# Fitting a nanobody loop to a Halobacterium DUF4258 protein

A lysine sits on a helix of the DUF4258 domain-containing protein from Halobacterium, forming a positively charged patch with two nearby arginines. This protein is our target, and the binder is a 126-residue nanobody that meets it mainly through its third binding loop, CDR3.

Target sequence: MSLSIPRDPSHYQLTIHAKQRRRERDIPLDAIAATIEEGEVRRTHKSGSRLFVGDVAGRDEPLGVVADVTDGDIQTVCWRTS

Starting nanobody: QVQLQESGGGLVQAGGSLTLSCAVSGLTFSDYAMGWFRQAPGKEREFVAAINSGGTGTYYTDSVKGRFTISRDNAKNTVFLQMNSLKPEDTAVYYCAAGETVGGRWSTRENDYDYWGQGTQVTVSS

Structure prediction before any mutation:
């Protein structure tokens, strides 16, 4: 068997930090969900963490969602400028 | 500042009905999942019902399925709980709660809700 990265948004919850970031950065909750469902998955520095990257309608910058995929905690969200 | 204010509680005979309302201000209501929780005397607060931000998805605890209906009016910033066929075991303080959830999805977990009302008492006599 191989491990799969959960793509169902119900696996994930926003941490207090991620809620603060999404408010500061004007990131819609449905964009976060769509990025988890359909975004490109990339590794991060932490072995249990992944970066989801997705395009968002009406924005030039893709959205990045950093989450621990084992406990479902979304650690931060940001618009990706580079 | 965020405020959630419940109303519509009271004393009712078993088999009766009540409608609870929760007026919400200080937030963009259409972004929030909403939930109702209740706490009976001497018990822990428990989940009752929740509705997603768009109003199209709902979830109920088993003991209230078929008797309670959660709904929302995003134009009026209000969430409702229609309670029918009330039983003495429904006696509790009922709390509304608002949460930022991924995709605006409903949740059964207290920790997903950021803002809470003061509660309204519902008492069902036999």
């Amino acid at each position: 068997m191989s491990l799969s990265i959960p793509r169902d948004p119900s696996h994930y919850q926003l941490t207090i930090h991620a809620k603060q970031r999404r408010r500061e950065r004007d990131i819609p909750l449905d964009a976060i969900a769509a990025t988890i469902e359909e975004g490109e998955v990339r590794r991060t520095h932490k072995s249990g963490s992944r970066l989801f990257v997705g395009d968002v309608a009406g924005r030039d910058e893709p959205l990045g969602v950093v989450a621990d995929v084992t406990d479902g905690d979304i650690q931060t969200v940001c618009w990706r400028t580079s | 500042q965020v405020q959630l204010q419940e109303s519509g509680g009271g004393l009712v005979q078993a088999g009766g009905s009540l409608t609870l309302s929760c007026a919400v201000s200080g937030l963009t209501f259409s972004d929030y999942a909403m939930g109702w929780f209740r706490q009976a005397p001497g018990k822990e607060r428990e989940f009752v019902a929740a509705i997603n931000s768009g109003g199209t998805g709902t979830y109920y605890t088993d003991s209230v399925k078929g008797r309670f209906t959660i709904s929302r009016d995003n134009a009026k910033n209000t969430v409702f709980l229609q309670m029918n066929s009330l039983k003495p075991e429904d006696t509790a303080v009922y709390y509304c709660a608002a949460g930022e959830t991924v995709g605006g999805r409903w949740s059964t977990r207290e920790n997903d809700y950021d803002y809470w009302g003061q509660g309204t008492q519902v008492t069902v006599s036999s």

Every structure and outcome here is computed, so a prediction, not an experiment, settles each verdict. Residues are numbered sequentially along each chain, without an antibody numbering scheme.

At the start, the binder's D114 forms a salt bridge with that lysine, K19, while its E100 pairs with the arginines R22 and R23. The binder's V102 rests against target P9, Y12 and A33, its G103 shares a backbone hydrogen bond with target L29, and its R105 leans on target S10. Each round applies script-chosen swaps to the working design, meaning the best one so far.

## CDR3 and the basic helix

Q: In round 1, how would E100Y+G103Y+D114Y+Y115W change the binder's engagement with the target?

A: It greatly weakens predicted engagement. Tyrosines replace both acids that pair with target K19, R22 and R23, and the variant cannot be placed reliably. Losing those salt bridges is a plausible cause, though the bulkier residues at binder positions 103 and 115 may contribute.

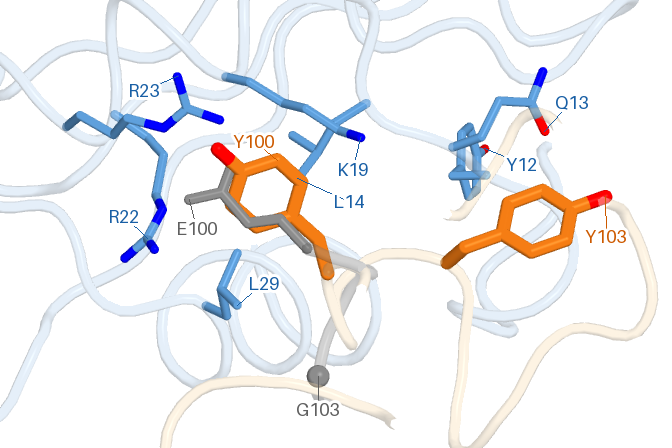
G103Y and E100Y laid onto the earlier pose near target K19, R22, R23 and L29, with old side chains gray, new ones orange and target residues blue. In every panel, a dashed line is a polar contact in that particular model; the text goes by what most predictions agree on, which may be fewer bonds.

Q: Does G103A+G104Q+D112S+Y115H improve binding in round 2?

A: No, it makes predicted binding much worse, and no dependable arrangement emerges. Before the swaps, binder G103 bonds to the backbone of target L29, while the other three make little or no contact. Glycine allows turns that other residues resist, so replacing two may distort the loop.

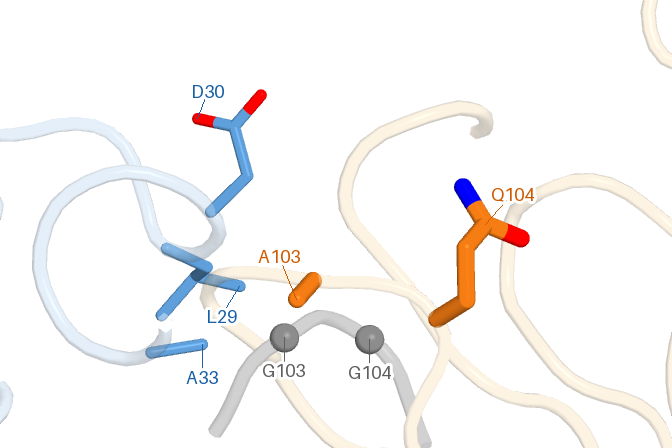
G103A and G104Q overlaid on the earlier pose, beside target L29, D30 and A33.

Q: Briefly, what is the expected effect of G104N+R105H in round 3?

A: It is expected to diminish binding. In the working design, G104 grazes target L29 and R105 lies against target S10. The variant's position is uncertain, so there are no new contacts to explain the loss.

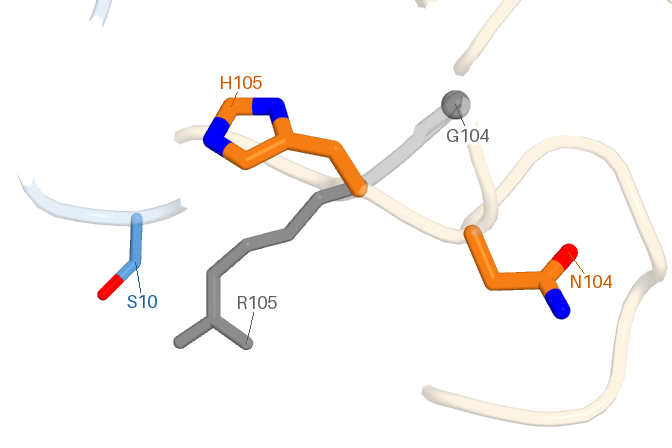
R105H and G104N superimposed on the earlier pose, with target S10.

Q: Is binding preserved in round 4's T101V+D112K variant?

A: No, predicted binding is sharply reduced, with no settled placement. Binder T101 only brushes target L14 and L29, and binder D112 sits at the edge of target Q13 and K19. A lysine there could repel K19, although this pair of swaps does not isolate that effect. The starting sequence remains the working design.

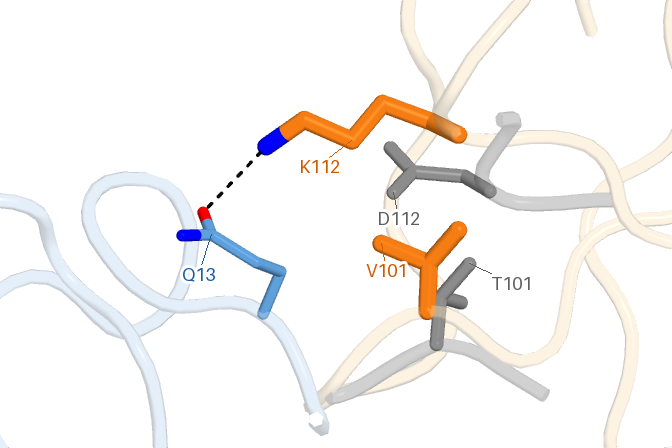
D112K and T101V, shown with target Q13.

Q: In round 5, how would G99N+T101V change engagement?

A: It strengthens modelled engagement, and both swaps join the working design. Binder G99 has no steady partner, whereas the amide-bearing N99 hydrogen-bonds to target Q13 and K19. Those bonds are a likely reason for the gain, since V101 stays peripheral, but the swaps arrive together.

Other contacts shift too. Binder D31 and E100 now meet target L29, and binder V102 trades target P9, Y12 and A33 for L14.

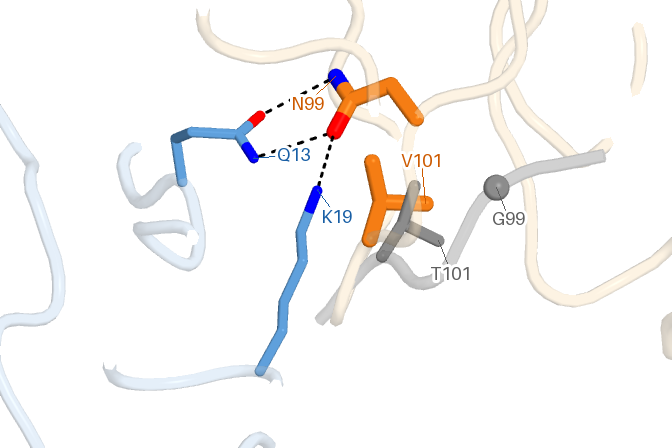
G99N and T101V, shown with target Q13 and K19.

## The hydrophobic patch and its polar rim

Q: Does V102I+R105H improve binding in round 6?

A: Yes, predicted binding improves greatly, and both swaps are kept. Where binder V102 touches target L14 and I32, the larger I102 spans P9, L29, I32 and A33, plausibly filling this nonpolar patch better. Binder R105 bonds to the backbone of target H11, while H105 bonds to the backbone of S10 and to Q13.

R105H also appears in round 3's loss, so its value may depend on the surrounding loop.

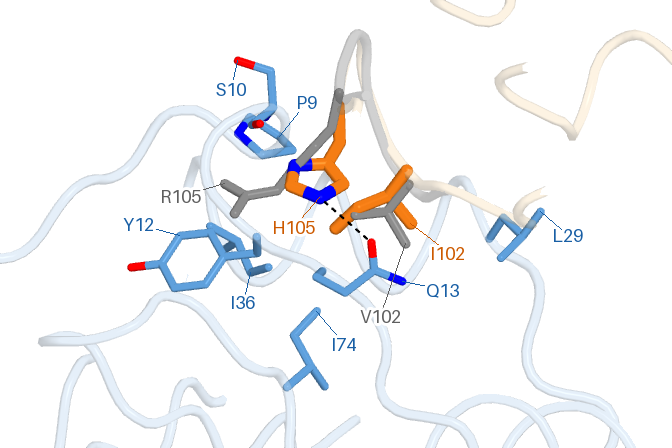
V102I and R105H among target P9, S10, Y12, Q13 and L29.

Q: In short, what should we expect from V101S+H105T+N111G+D112E in round 7?

A: Binding is expected to fall steeply. The smaller T105 still touches target S10 but loses histidine's hydrogen bonds and its contact with Y12 and Q13. Binder E112 keeps a backbone hydrogen bond to target K19, yet both it and N99 let go of Q13. The thinning of contacts around that glutamine may explain the drop.

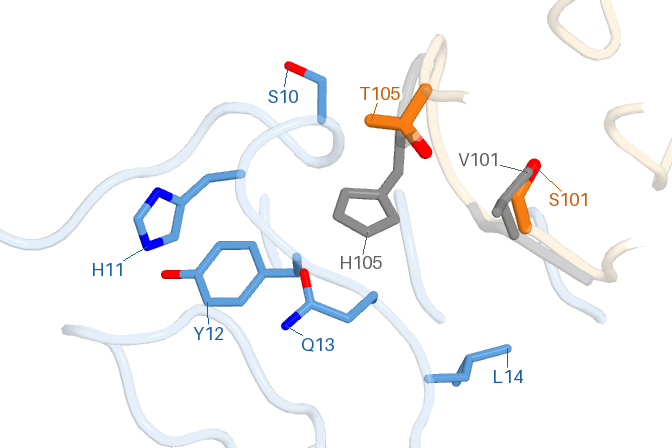
H105T and V101S beside the target stretch from S10 to L14.

Q: Is binding preserved with N99H+I102F+R109Y+D112N in round 8?

A: No, it is predicted to be much reduced, and the model finds no convincing fit. The swaps alter the binder's links to target Q13 and K19 and remove the charge that pairs binder R109 with target D73. Phenylalanine may also be too bulky for the patch that I102 occupies. Any of these could be responsible.

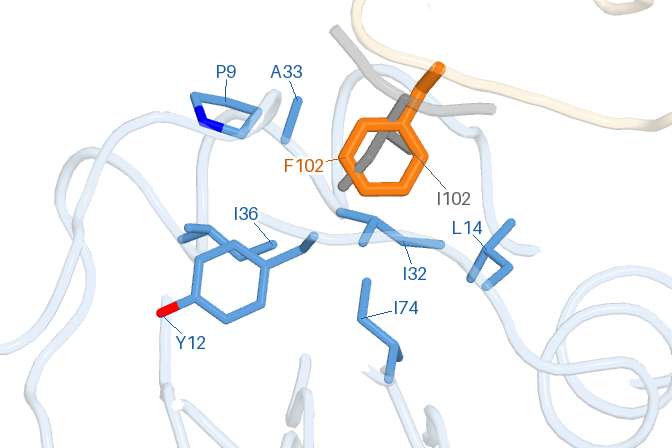
I102F amid target P9, Y12, L14, I32, A33, I36 and I74.

Q: How would E100D+I102P change engagement in round 9?

A: It severely weakens predicted engagement and leaves the binding geometry unresolved. Aspartate keeps the charge of binder E100 but may be too short to reach target R22 and R23. Proline constrains the backbone and removes the branched side chain that covers target P9, L29, I32 and A33.

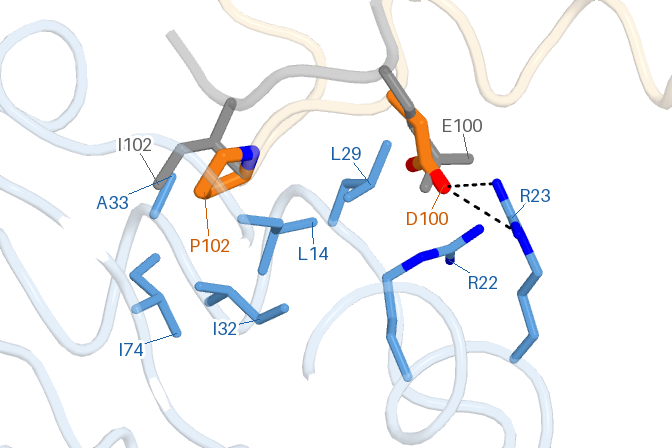
I102P and E100D with target R22, R23, L29, I32 and A33.

## CDR1 and the base of CDR3

Q: Does Y32E+D114E improve binding in round 10?

A: No, computed binding is much worse. In the binder's first loop, CDR1, Y32 skims target R23, while E32 finds no lasting partner despite its complementary charge. The salt bridge from binder position 114 moves from target K19 to R23, with a new contact at I16. Binder N99 and D112 both lose target Q13, suggesting that the loop sits less well.

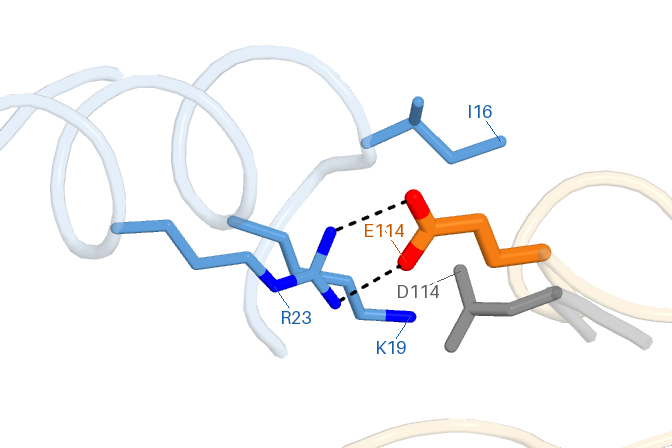
D114E with target I16, K19 and R23.

Q: What is the expected effect of round 11's R109H+D114S?

A: It is expected to diminish binding heavily. The salt bridges from binder R109 to target D73 and from binder D114 to target K19 both disappear. H109 has no regular contact, and S114 offers a hydrogen bond to target R23, probably a poor substitute for paired charges. Binder N99 and H105 also lose their bonds to target Q13.

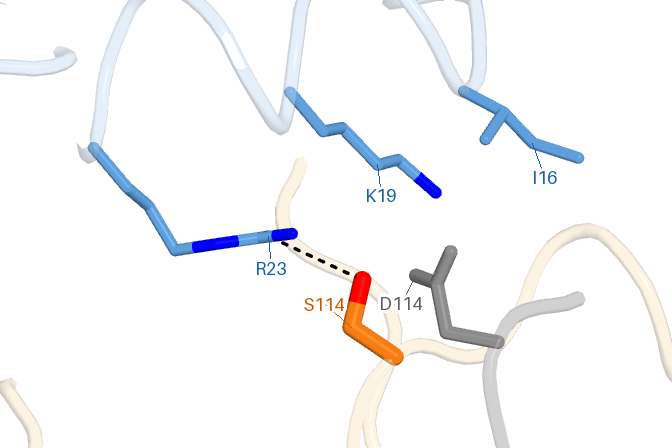
D114S with target I16, K19 and R23.

Q: Is binding preserved in round 12's D31Y+V101S+G103D+Y115N variant?

A: No, modelled binding is greatly reduced. Local contacts explain little: binder Y31 meets target L29 just as D31 does, and the other positions are marginal. Elsewhere, binder I102 gives up target L29 and A33 for Y12, and binder N99 loses target Q13. The harm may therefore be indirect, and it comes despite a new salt bridge between binder D114 and target R23.

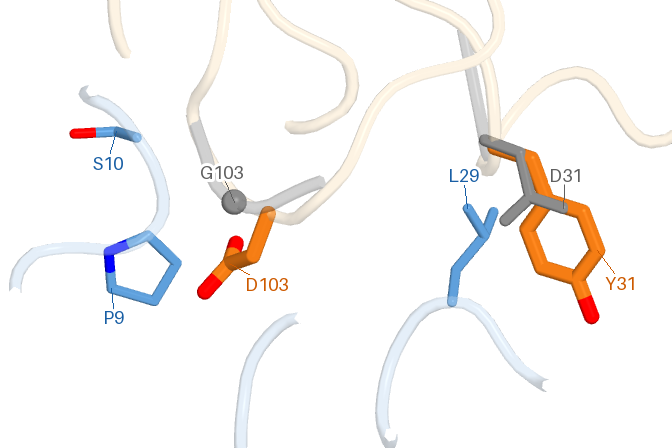
D31Y and G103D with target P9, S10 and L29.

Q: In round 13, how would G104N+W106I+D114E+Y115H change engagement?

A: It strengthens predicted engagement, and all four swaps enter the working design. Binder G104 only grazes target S10, whereas N104 makes a backbone hydrogen bond to it. Binder E114 retains the salt bridge to target K19, unlike in round 10, while I106 and H115 have no consistent target contact. The new bond may help, but no single swap can claim the gain.

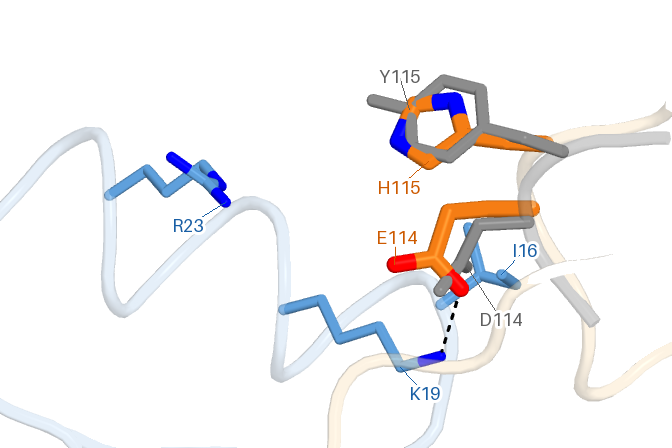
D114E and Y115H with target I16, K19 and R23.

## Around target S10 and Q13

Q: Does H105R+D112N improve binding in round 14?

A: No, it makes predicted binding far worse. Binder R105 bonds to target Q13 and the backbones of H11 and D71, but abandons histidine's contacts with S10 and Y12. Binder N112 keeps its backbone bond to target K19, while both it and N99 lose Q13. The compact ring may suit this rim better than a long arginine, though the lost charge at 112 could also matter.

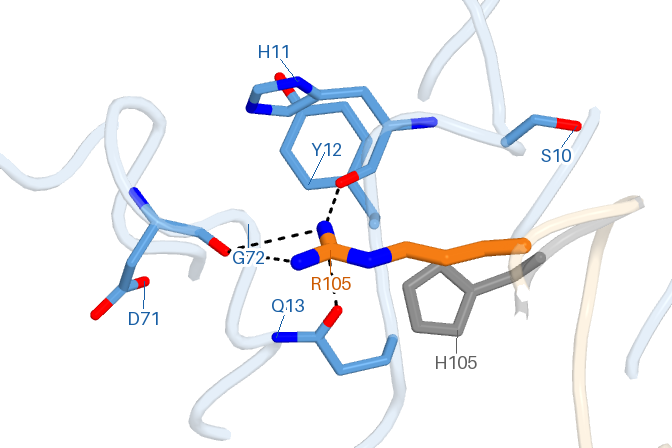
H105R with target S10, H11, Y12, Q13 and D71.

Q: Put simply, what should Y32T+I102V+S107H+N111W do to binding in round 15?

A: It is expected to diminish binding greatly, and no trustworthy complex results. In the working design, Y32 now hydrogen-bonds to target R23 and I102 covers the nonpolar patch, so shortening them may sacrifice both interactions. The other swaps put rings where binder S107 and N111 lightly touch target Q13 and I16, respectively, which could crowd the interface.

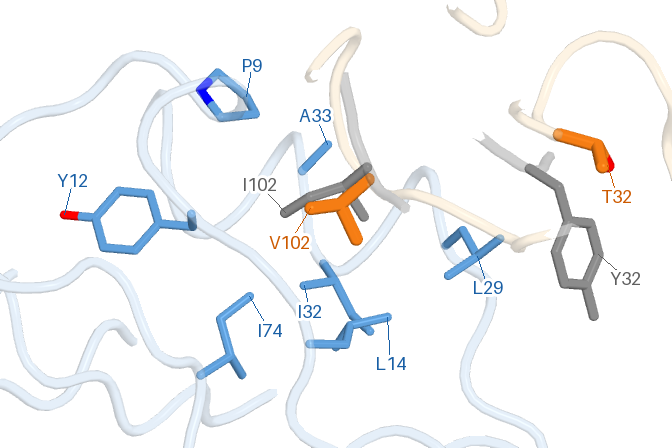
I102V and Y32T with target P9, L29, I32 and A33.

Q: Is binding preserved with D31M+N104S in round 16?

A: No, predicted binding is reduced. Binder M31 still lies against target L29, and S104 keeps the backbone bond to target S10, so the direct contacts do not explain it. Elsewhere, binder E100 gains a backbone bond to target K19, but binder D112 comes close to target D73, where like charges may repel.

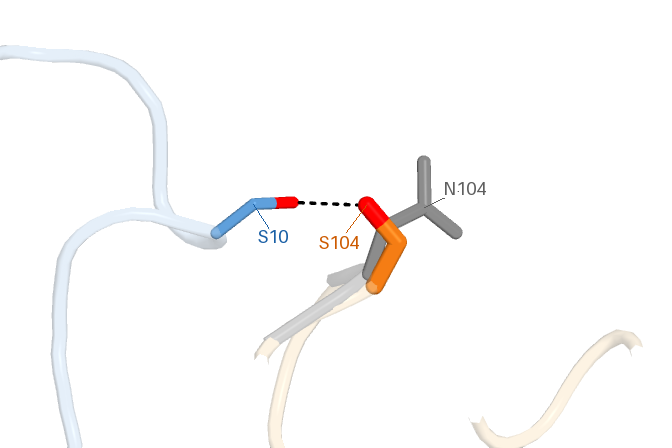
N104S beside target S10.

Q: How would V101M+N104Y+H105S+E114V change engagement in round 17?

A: It weakens computed engagement by a wide margin, leaving the nanobody's placement in doubt. Valine cannot reproduce the salt bridge from binder E114 to target K19, and serine is probably too small to cover target S10, Y12 and Q13 as H105 does. Added bulk at binder positions 101 and 104 may compound the loss.

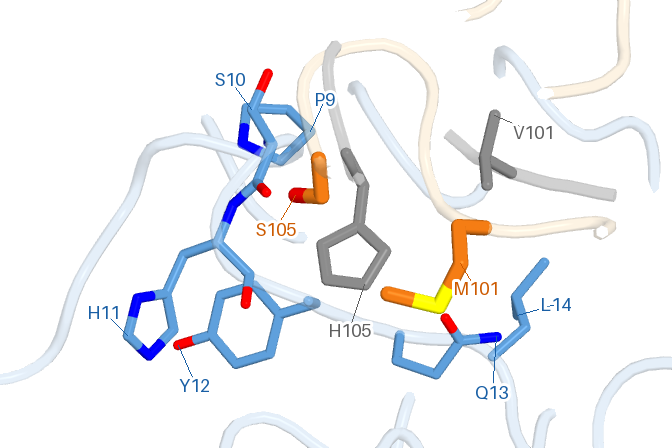
H105S and V101M laid onto the earlier pose, beside target residues P9 through L14.

## What this target wants from a binder

The best design overall comes from round 13 and is predicted to bind far better than the start. It carries G99N+T101V+V102I+G104N+R105H+W106I+D114E+Y115H.

Final nanobody: QVQLQESGGGLVQAGGSLTLSCAVSGLTFSDYAMGWFRQAPGKEREFVAAINSGGTGTYYTDSVKGRFTISRDNAKNTVFLQMNSLKPEDTAVYYCAANEVIGNHISTRENDYEHWGQGTQVTVSS

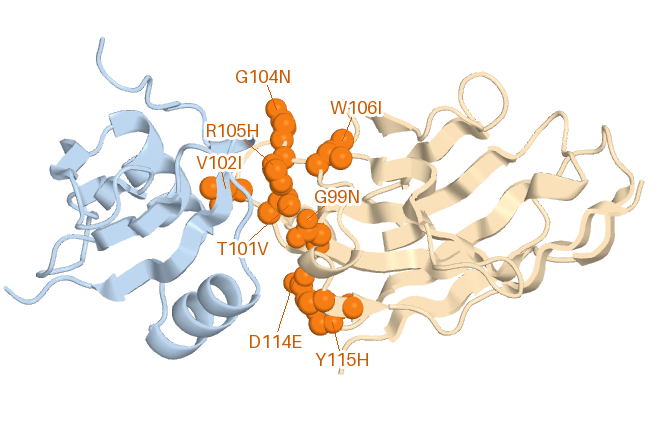
The whole final complex, with the target pale blue, the binder pale orange and side chains that differ from the start as orange spheres.

The predictions favor acids facing the target's basic helix: glutamate at binder position 100 for R22 and R23, and aspartate or glutamate at 114, positioned to reach K19. Binder R109 supplies the opposite charge for target D73. In CDR1, Y32 bonds to target R23 and D31 rests against target L29.

For the nonpolar patch of target P9, L29, I32 and A33, they favor a medium-sized, branched side chain, isoleucine, at binder position 102. The polar rim calls for well-placed hydrogen bonds: binder N99 to target Q13 and K19, binder H105 to target S10 and Q13, and backbone bonds from binder N104 and D112 to target S10 and K19, respectively. Loss of the bond between N99 and Q13 recurs among the weaker variants.

The predictions disfavor variants that strip out the salt bridges, put a positive charge at binder position 112, or replace I102 or H105 once they are in place. Because every round combines swaps, these preferences are inferences. T101V, G104N, R105H, D114E and Y115H each appear in both gains and losses, so judge a side chain together with the loop that holds it.